# Nanobody design against a DUF2787 domain-containing protein

Target, a DUF2787 domain-containing protein from Gammaproteobacteria: MNININDLPLPVTSKLTDIIKDALKGKDLNGKTSVTLNFRDPDYSAETGGYHPVEIMLKRKGDDWYFQYITDFCYVGIGPYAELVKDLDFDFGAGVFQTQYGYYRIEEASDIYPVWEQNFCFHKTKGSIYTCKVSV

Starting nanobody, numbered sequentially along the chain: QVQLQESGGGLVQAGGSLRLSCAASGSTSSIFVMGWYRQAPGKEREQVAGIISNGLTNYADSVKGRFTISRDNDTVYLQMNSLKPEDTAVYYCAAKLLTLSLYGGDYDYWGQGTQVTVSS

Predicted structure:
Amino acid sequence: MNININDLPLPVTSKLTDIIKDALKGKDLNGKTSVTLNFRDPDYSAETGGYHPVEIMLKRKGDDWYFQYITDFCYVGIGPYAELVKDLDFDFGAGVFQTQYGYYRIEEASDIYPVWEQNFCFHKTKGSIYTCKVSV
Amino acid sequence: QVQLQESGGGLVQAGGSLRLSCAASGSTSSIFVMGWYRQAPGKEREQVAGIISNGLTNYADSVKGRFTISRDNDTVYLQMNSLKPEDTAVYYCAAKLLTLSLYGGDYDYWGQGTQVTVSS
Repeated sequence: MNININDLPLPVTSKLTDIIKDALKGKDLNGKTSVTLNFRDPDYSAETGGYHPVEIMLKRKGDDWYFQYITDFCYVGIGPYAELVKDLDFDFGAGVFQTQYGYYRIEEASDIYPVWEQNFCFHKTKGSIYTCKVSV
Repeated sequence: QVQLQESGGGLVQAGGSLRLSCAASGSTSSIFVMGWYRQAPGKEREQVAGIISNGLTNYADSVKGRFTISRDNDTVYLQMNSLKPEDTAVYYCAAKLLTLSLYGGDYDYWGQGTQVTVSS
């Protein structure tokens, strides 16, 4: 599997692509045009907190795979009405960076994204927090 | 912990101006975004403006060109010009701590609100 990060508007690193490749090891992607990875802290809840779920989607173009979006989510609301919503959204397909407070051109997240990626990669690898589900 | 205190609300004639202030105190070094929300009687709370730690701003379509958000250290301002009766609401300051860590429960902090009333 080759993940192409050339010409992306954000500085995606091999730390992230290595995590994705490892999570897809042994998965049958033949004939598939998209893949979604869901990283979850099994202990995350609206009541107790924990680590935010992360979803990463890739689309196939030729022999290469390309990021469509990288999104984390958090709970908002009260008790049984708590709802998981987007927290930070790096949408490469639409060229948009979204927070709970607004929408921006994705390039404007250039100083935010590296910090986010470093933390995610640390929690997945050194922290051993996240489990991953793959969907095609 | 973060505490938020709004000020600057009041009564103003349509077409007038007000400037709201929100002072953040406490453990403020981790604040990622500050912003303003408003709620009119019988309506849902809506986002008005936001400013994030790198200086990027955003505005609701209903206030673009009339309202300006700015930040000086731990104080956020909302300059409201060309006020309309439909801007009448309680205005709330909100702050969110650094979510780039991907950890936490509800980190949103809210002020008590300041009333803005625009008479026709």

All structures and binding changes described here were computed predictions, not experimental observations.

## Round 1: Asn54Glu and Leu56Glu

In the binder's CDR2, Asn54 hydrogen-bonded to target Asp111 and the Glu108 backbone, while Leu56 lay against target Tyr104 and Glu108. The form with glutamate at both positions was predicted to perform worse than the starting design, which remained the reference.

No reliable pose emerged. The two added negative charges were probably repelled by this acidic patch.

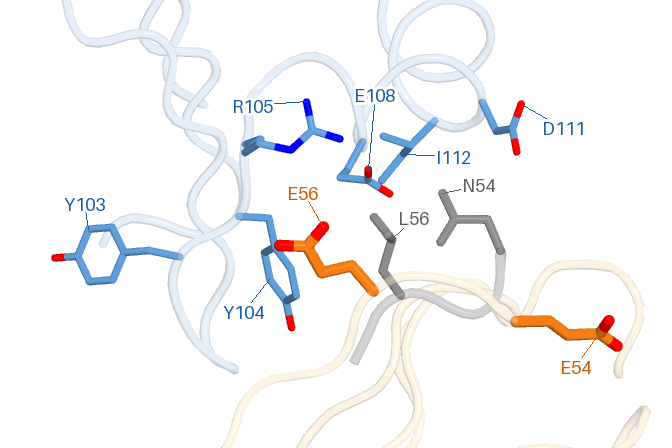
Asn54Glu and Leu56Glu near target Tyr104, Glu108 and Asp111, with old side chains gray, new ones orange and target residues blue. Throughout, dashed lines are the polar contacts of just the one model drawn; some don't hold up in repeat predictions, and the text doesn't count them.

## Round 2: Ile52Leu and Lys96Arg

Ile52 in CDR2 only grazed target Phe97, Tyr104 and Ile112, and Lys96 in CDR3 rested on target Tyr101. Together, the mutations tended to improve predicted binding, and both entered the reference.

Leu52 packed against target Tyr104, while Arg96 formed a salt bridge with target Asp87 and a hydrogen bond to Tyr101. Arginine's longer reach and broad charged tip may have suited this site, although either mutation could have supplied the gain.

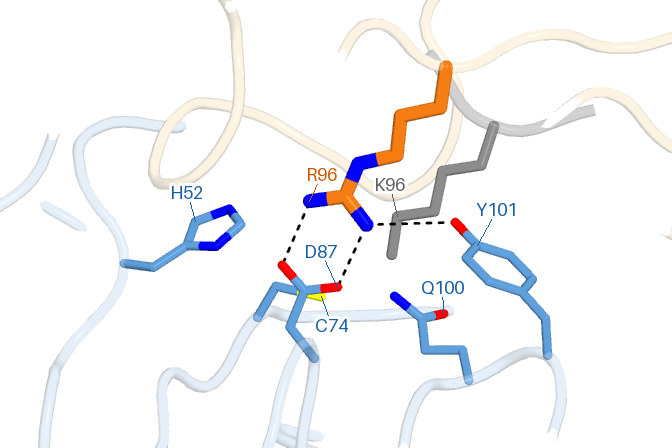
Lys96Arg beside target Asp87 and Tyr101.

## Round 3: Leu56Trp and Leu102Tyr

Leu56 touched target Tyr104 and Glu108. Leu102 in CDR3 sat among target Asp72, Trp116, Asn119 and Phe120, with a backbone hydrogen bond to His52. The predicted effect on affinity was strongly detrimental, and the reference was kept.

The variant could not be placed with confidence. One or both aromatic rings may have been too bulky for a space that held leucine.

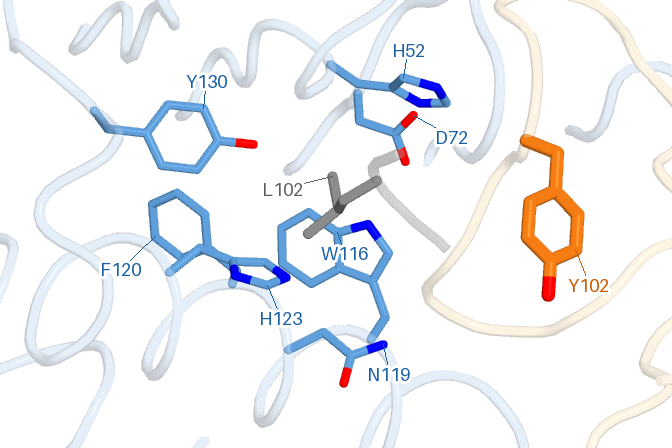
Leu102Tyr laid onto the earlier pose, among target His52, Asp72, Trp116 and Phe120.

## Round 4: Leu56Phe and Leu98Gly

Leu56 lay on target Tyr104 and Glu108, while Leu98 in CDR3 covered the target's helical Ile112 and Val115 and bonded through its backbone to Asn119. In the model, the pair appeared to compromise binding severely, and it was dropped.

There was no dependable pose to inspect. Glycine plausibly removed hydrophobic packing and loosened the loop, but Phe56 may also have contributed.

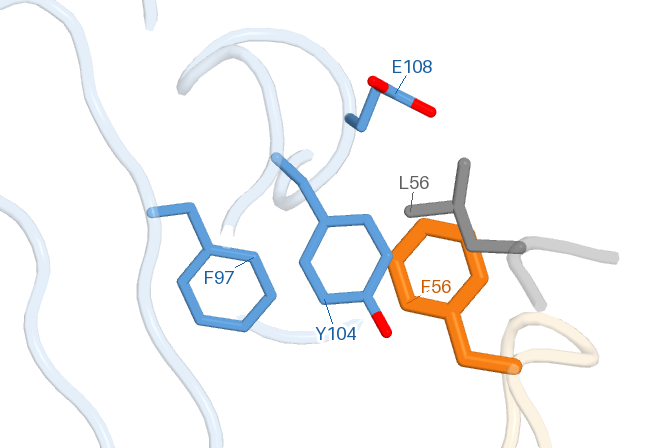
Leu56Phe near target Phe97, Tyr104 and Glu108.

## Round 5: Ser101Arg and Tyr103Ala

In CDR3, Ser101 hydrogen-bonded to target Asn119, and the binder's Tyr103 leaned on target Gly50 and Tyr51. These mutations raised predicted affinity, and the variant became the reference.

The pose shifted. Arg101 now packed against target Tyr51, and Ala103 just brushed target Gly49. Binder Leu100 gained contact with target His52, while binder Leu102 lost its contacts with target His52, Asp72 and Trp116. The benefit may have come from reseating the loop, and neither mutation could be credited alone.

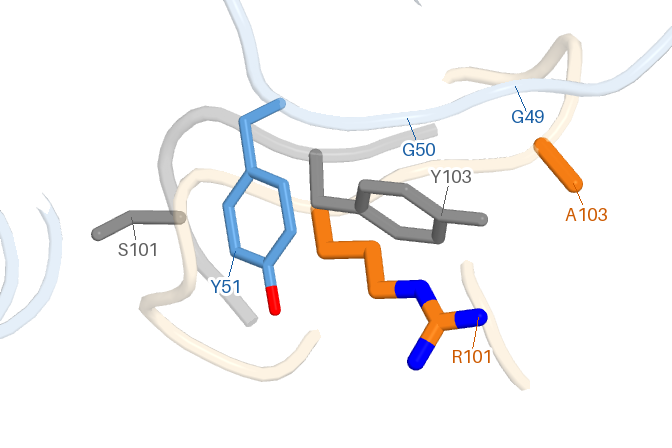
Ser101Arg and Tyr103Ala near target Gly49, Gly50 and Tyr51, with the old binder laid onto the new pose.

## Round 6: Arg96Lys and Leu102Gly

Arg96 engaged target Asp87 and Tyr101, while Leu102 touched target His52 and paired backbones with Gly50. The mutant was predicted to perform about on a par with the reference, which stayed unchanged.

Lys96 scarcely reached its partners, but Gly102 kept the backbone bond. Binder Thr99 and Gly105 gained backbone hydrogen bonds to target His123 and Tyr75, respectively. A more flexible loop may have offset the lost salt bridge.

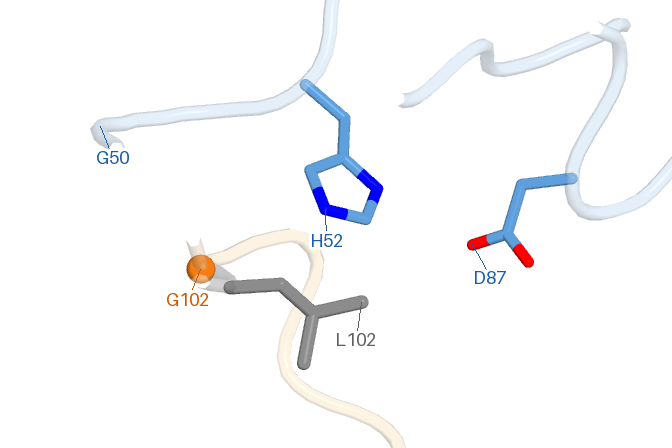
Leu102Gly near target Gly50, His52 and Asp87.

## Round 7: Thr57Ile and Tyr107Gly

Thr57 in CDR2 made only glancing contact with target Tyr104, and Tyr107 in CDR3 packed against target Tyr101. The pair tended to worsen predicted binding and was not carried forward.

Ile57 remained marginal, Gly107 had no stable contact, and binder Asn58 lost its hydrogen bond to target Tyr104. Removal of the aromatic ring was a plausible cause, though it was not tested separately.

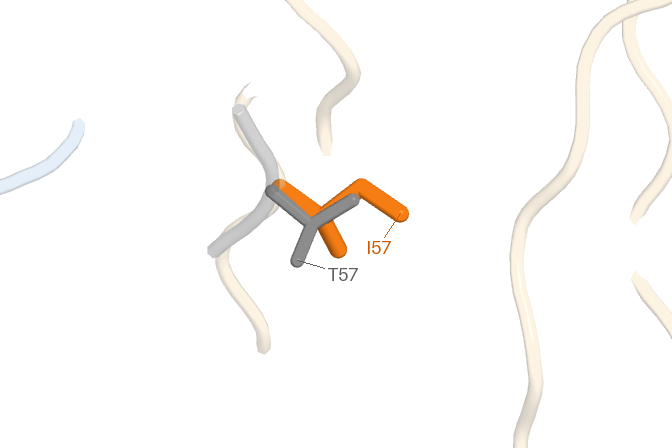
Thr57Ile, with no target residue close enough to be drawn.

## Round 8: Phe32Met and Asp106Tyr

Phe32 in CDR1 nestled against target Leu88, Tyr101 and Ile112, and the backbone of CDR3's Asp106 bonded to that same tyrosine. The computed effect on affinity was highly detrimental, so the reference stood.

In a shifted pose, Met32 retained only target Leu88, and Tyr106 engaged target Gln100. Contacts appeared elsewhere, but binder Asn58 and Arg96 each lost a hydrogen bond. Methionine may have filled the hydrophobic patch less well than a ring, although Tyr106 could also have moved the binder.

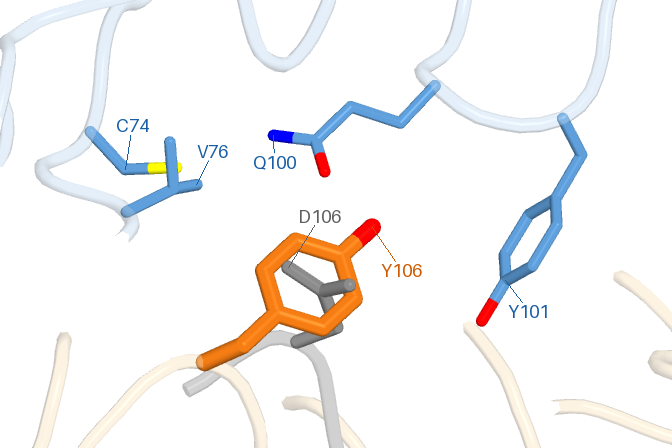
Asp106Tyr beside target Gln100 and Tyr101.

## Round 9: Phe32Ile

Phe32, which spanned target Leu88, Tyr101 and Ile112, was now mutated alone. According to the prediction, Phe32Ile appeared to compromise binding greatly, and it was discarded.

Ile32 reached only target Ile112. The pose shifted, and hydrogen bonds from binder Asn58 to target Tyr104 and from binder Arg96 to target Tyr101 disappeared. Hydrophobicity alone seemed insufficient without the ring's breadth.

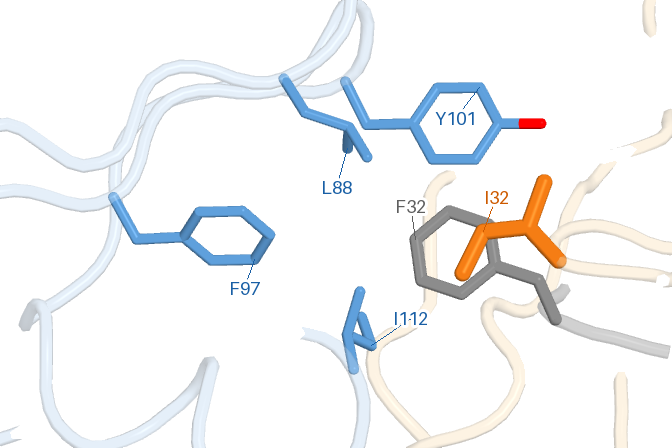
Phe32Ile among target Leu88, Phe97, Tyr101 and Ile112.

## Round 10: Leu98Ile and Leu102Phe

Leu98 touched target Val115, while Leu102 contacted target His52 and the Gly50 backbone. The two mutations lowered modelled affinity, and neither was kept.

Ile98 added contacts with target Ile112, Trp116 and Asn119, but Phe102 retained only the backbone bond. Binder Asn58 also let go of target Tyr101 and Tyr104. These losses may have outweighed the local gain.

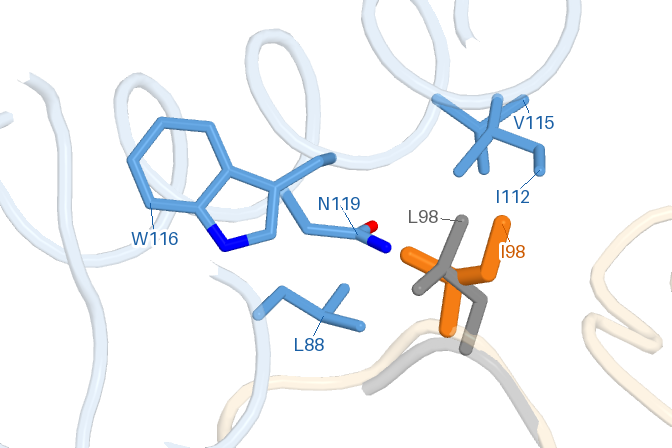
Leu98Ile near target Ile112, Val115, Trp116 and Asn119.

## Round 11: Asn58Leu and Tyr107His

Asn58 hydrogen-bonded to target Tyr104 and the Tyr101 backbone, and both it and binder Tyr107 rested against target Tyr101. The mutant was predicted to perform far worse than the reference and was set aside.

No trustworthy pose was found. Leucine cannot make asparagine's side-chain hydrogen bonds, and histidine offers a smaller ring than tyrosine, so either could have loosened the grip on target Tyr101.

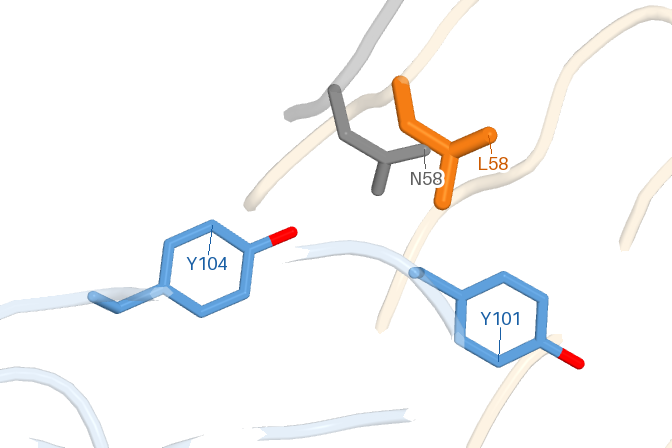
Asn58Leu beside target Tyr101 and Tyr104.

## Round 12: Arg96Lys

Arg96, with its salt bridge to target Asp87 and hydrogen bond to Tyr101, was this time the only residue changed. Lysine tended to worsen predicted binding sharply, so arginine stayed.

Lys96 packed against target Tyr101 but made neither polar interaction, suggesting that positive charge alone was not enough. This also supported the idea that Gly102 had compensated in round 6.

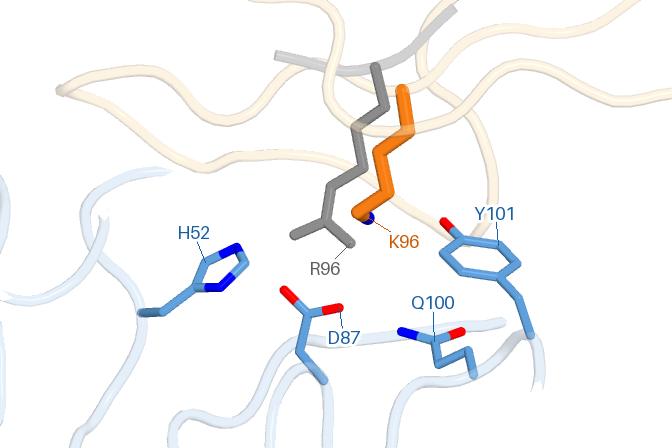
Arg96Lys near target Asp87 and Tyr101.

## Round 13: Val33Trp

Val33 in CDR1 sat against target Tyr101. The expected effect of Val33Trp on affinity was strongly beneficial, and the variant became the reference.

Trp33 touched the same tyrosine, probably offering it a broader surface. Binder Thr57 gained a backbone hydrogen bond to target Tyr104, while binder Arg96 and Leu100 gained packing against target Tyr101 and His123, respectively. Binder Asn58 and Arg96 each gave up a hydrogen bond, so those two bonds were apparently dispensable.

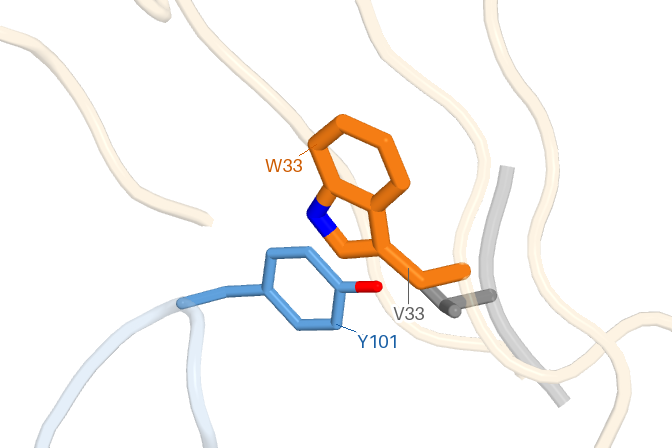
Val33Trp beside target Tyr101.

## Round 14: Trp33Ala

Trp33, lying against target Tyr101, was cut back to alanine. In the model, this appeared to compromise binding heavily, and tryptophan was retained.

Ala33 still touched target Tyr101, and binder Tyr107 gained contacts with it, but binder Phe32 and Arg96 no longer packed there. The binder's Thr57 backbone bond also vanished. A large side chain at position 33 seemed to organize the surrounding contacts.

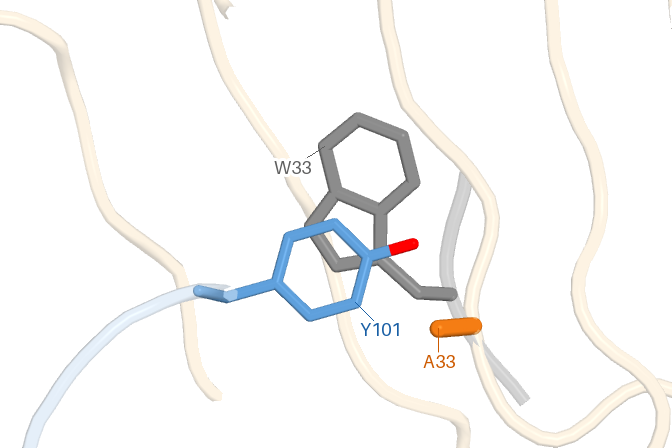
Trp33Ala beside target Tyr101.

## Round 15: Phe32Ile

With Trp33 beside it, Phe32 still contacted target Leu88, Tyr101 and Ile112. Here Phe32Ile lowered predicted affinity steeply, leaving the reference unchanged.

Ile32 kept target Leu88 and Ile112 but missed Tyr101, and binder Thr57 lost its bond to target Tyr104. The neighboring tryptophan apparently could not stand in for the phenyl ring.

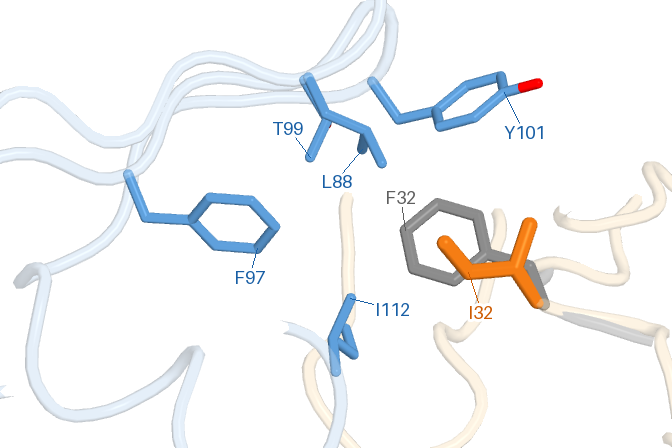
Phe32Ile among target Leu88, Phe97, Tyr101 and Ile112.

## Final design and what the target favored

The best design carried Val33Trp, Ile52Leu, Lys96Arg, Ser101Arg and Tyr103Ala. It had a confidently modelled interface and was predicted to bind far better than the start.

Final sequence: QVQLQESGGGLVQAGGSLRLSCAASGSTSSIFWMGWYRQAPGKEREQVAGILSNGLTNYADSVKGRFTISRDNDTVYLQMNSLKPEDTAVYYCAARLLTLRLAGGDYDYWGQGTQVTVSS

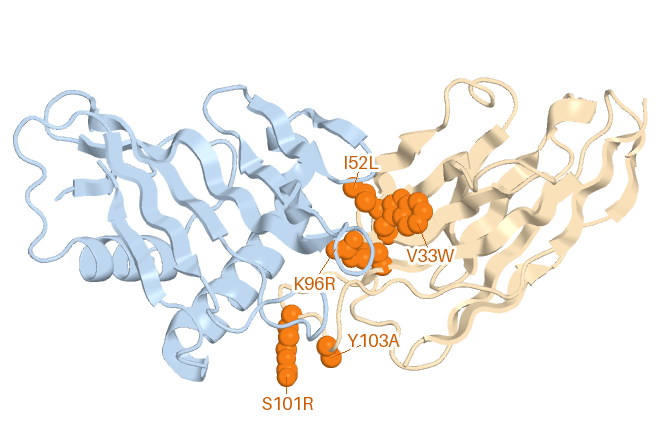
The final complex, with the target pale blue, the binder pale orange and side chains that differ from the start as orange spheres.

The predictions favored a binder that surrounded target Tyr101. Single mutations gave the clearest evidence: phenylalanine at binder position 32 to span target Leu88, Tyr101 and Ile112, tryptophan at 33 to cover the tyrosine, and arginine at 96 to reach target Asp87.

Paired mutations gave weaker support for a hydrogen-bonding asparagine at binder position 58, leucines at 52 and 56 against target Tyr104, leucine at 98 against target Val115, and tyrosine at 107. Binder Arg101, against target Tyr51, was favored together with a small residue at 103. Binder Leu100 was never mutated, but in the final model it filled the site lined by target His52, Trp116, Phe120 and His123.

The predictions disfavored shrinking binder residues 32 or 33, or changing Arg96 alone to lysine. Less certainly, they argued against acidic residues facing target Glu108 and Asp111, aromatic rings at binder positions 56 and 102, and glycine at 98 or 107.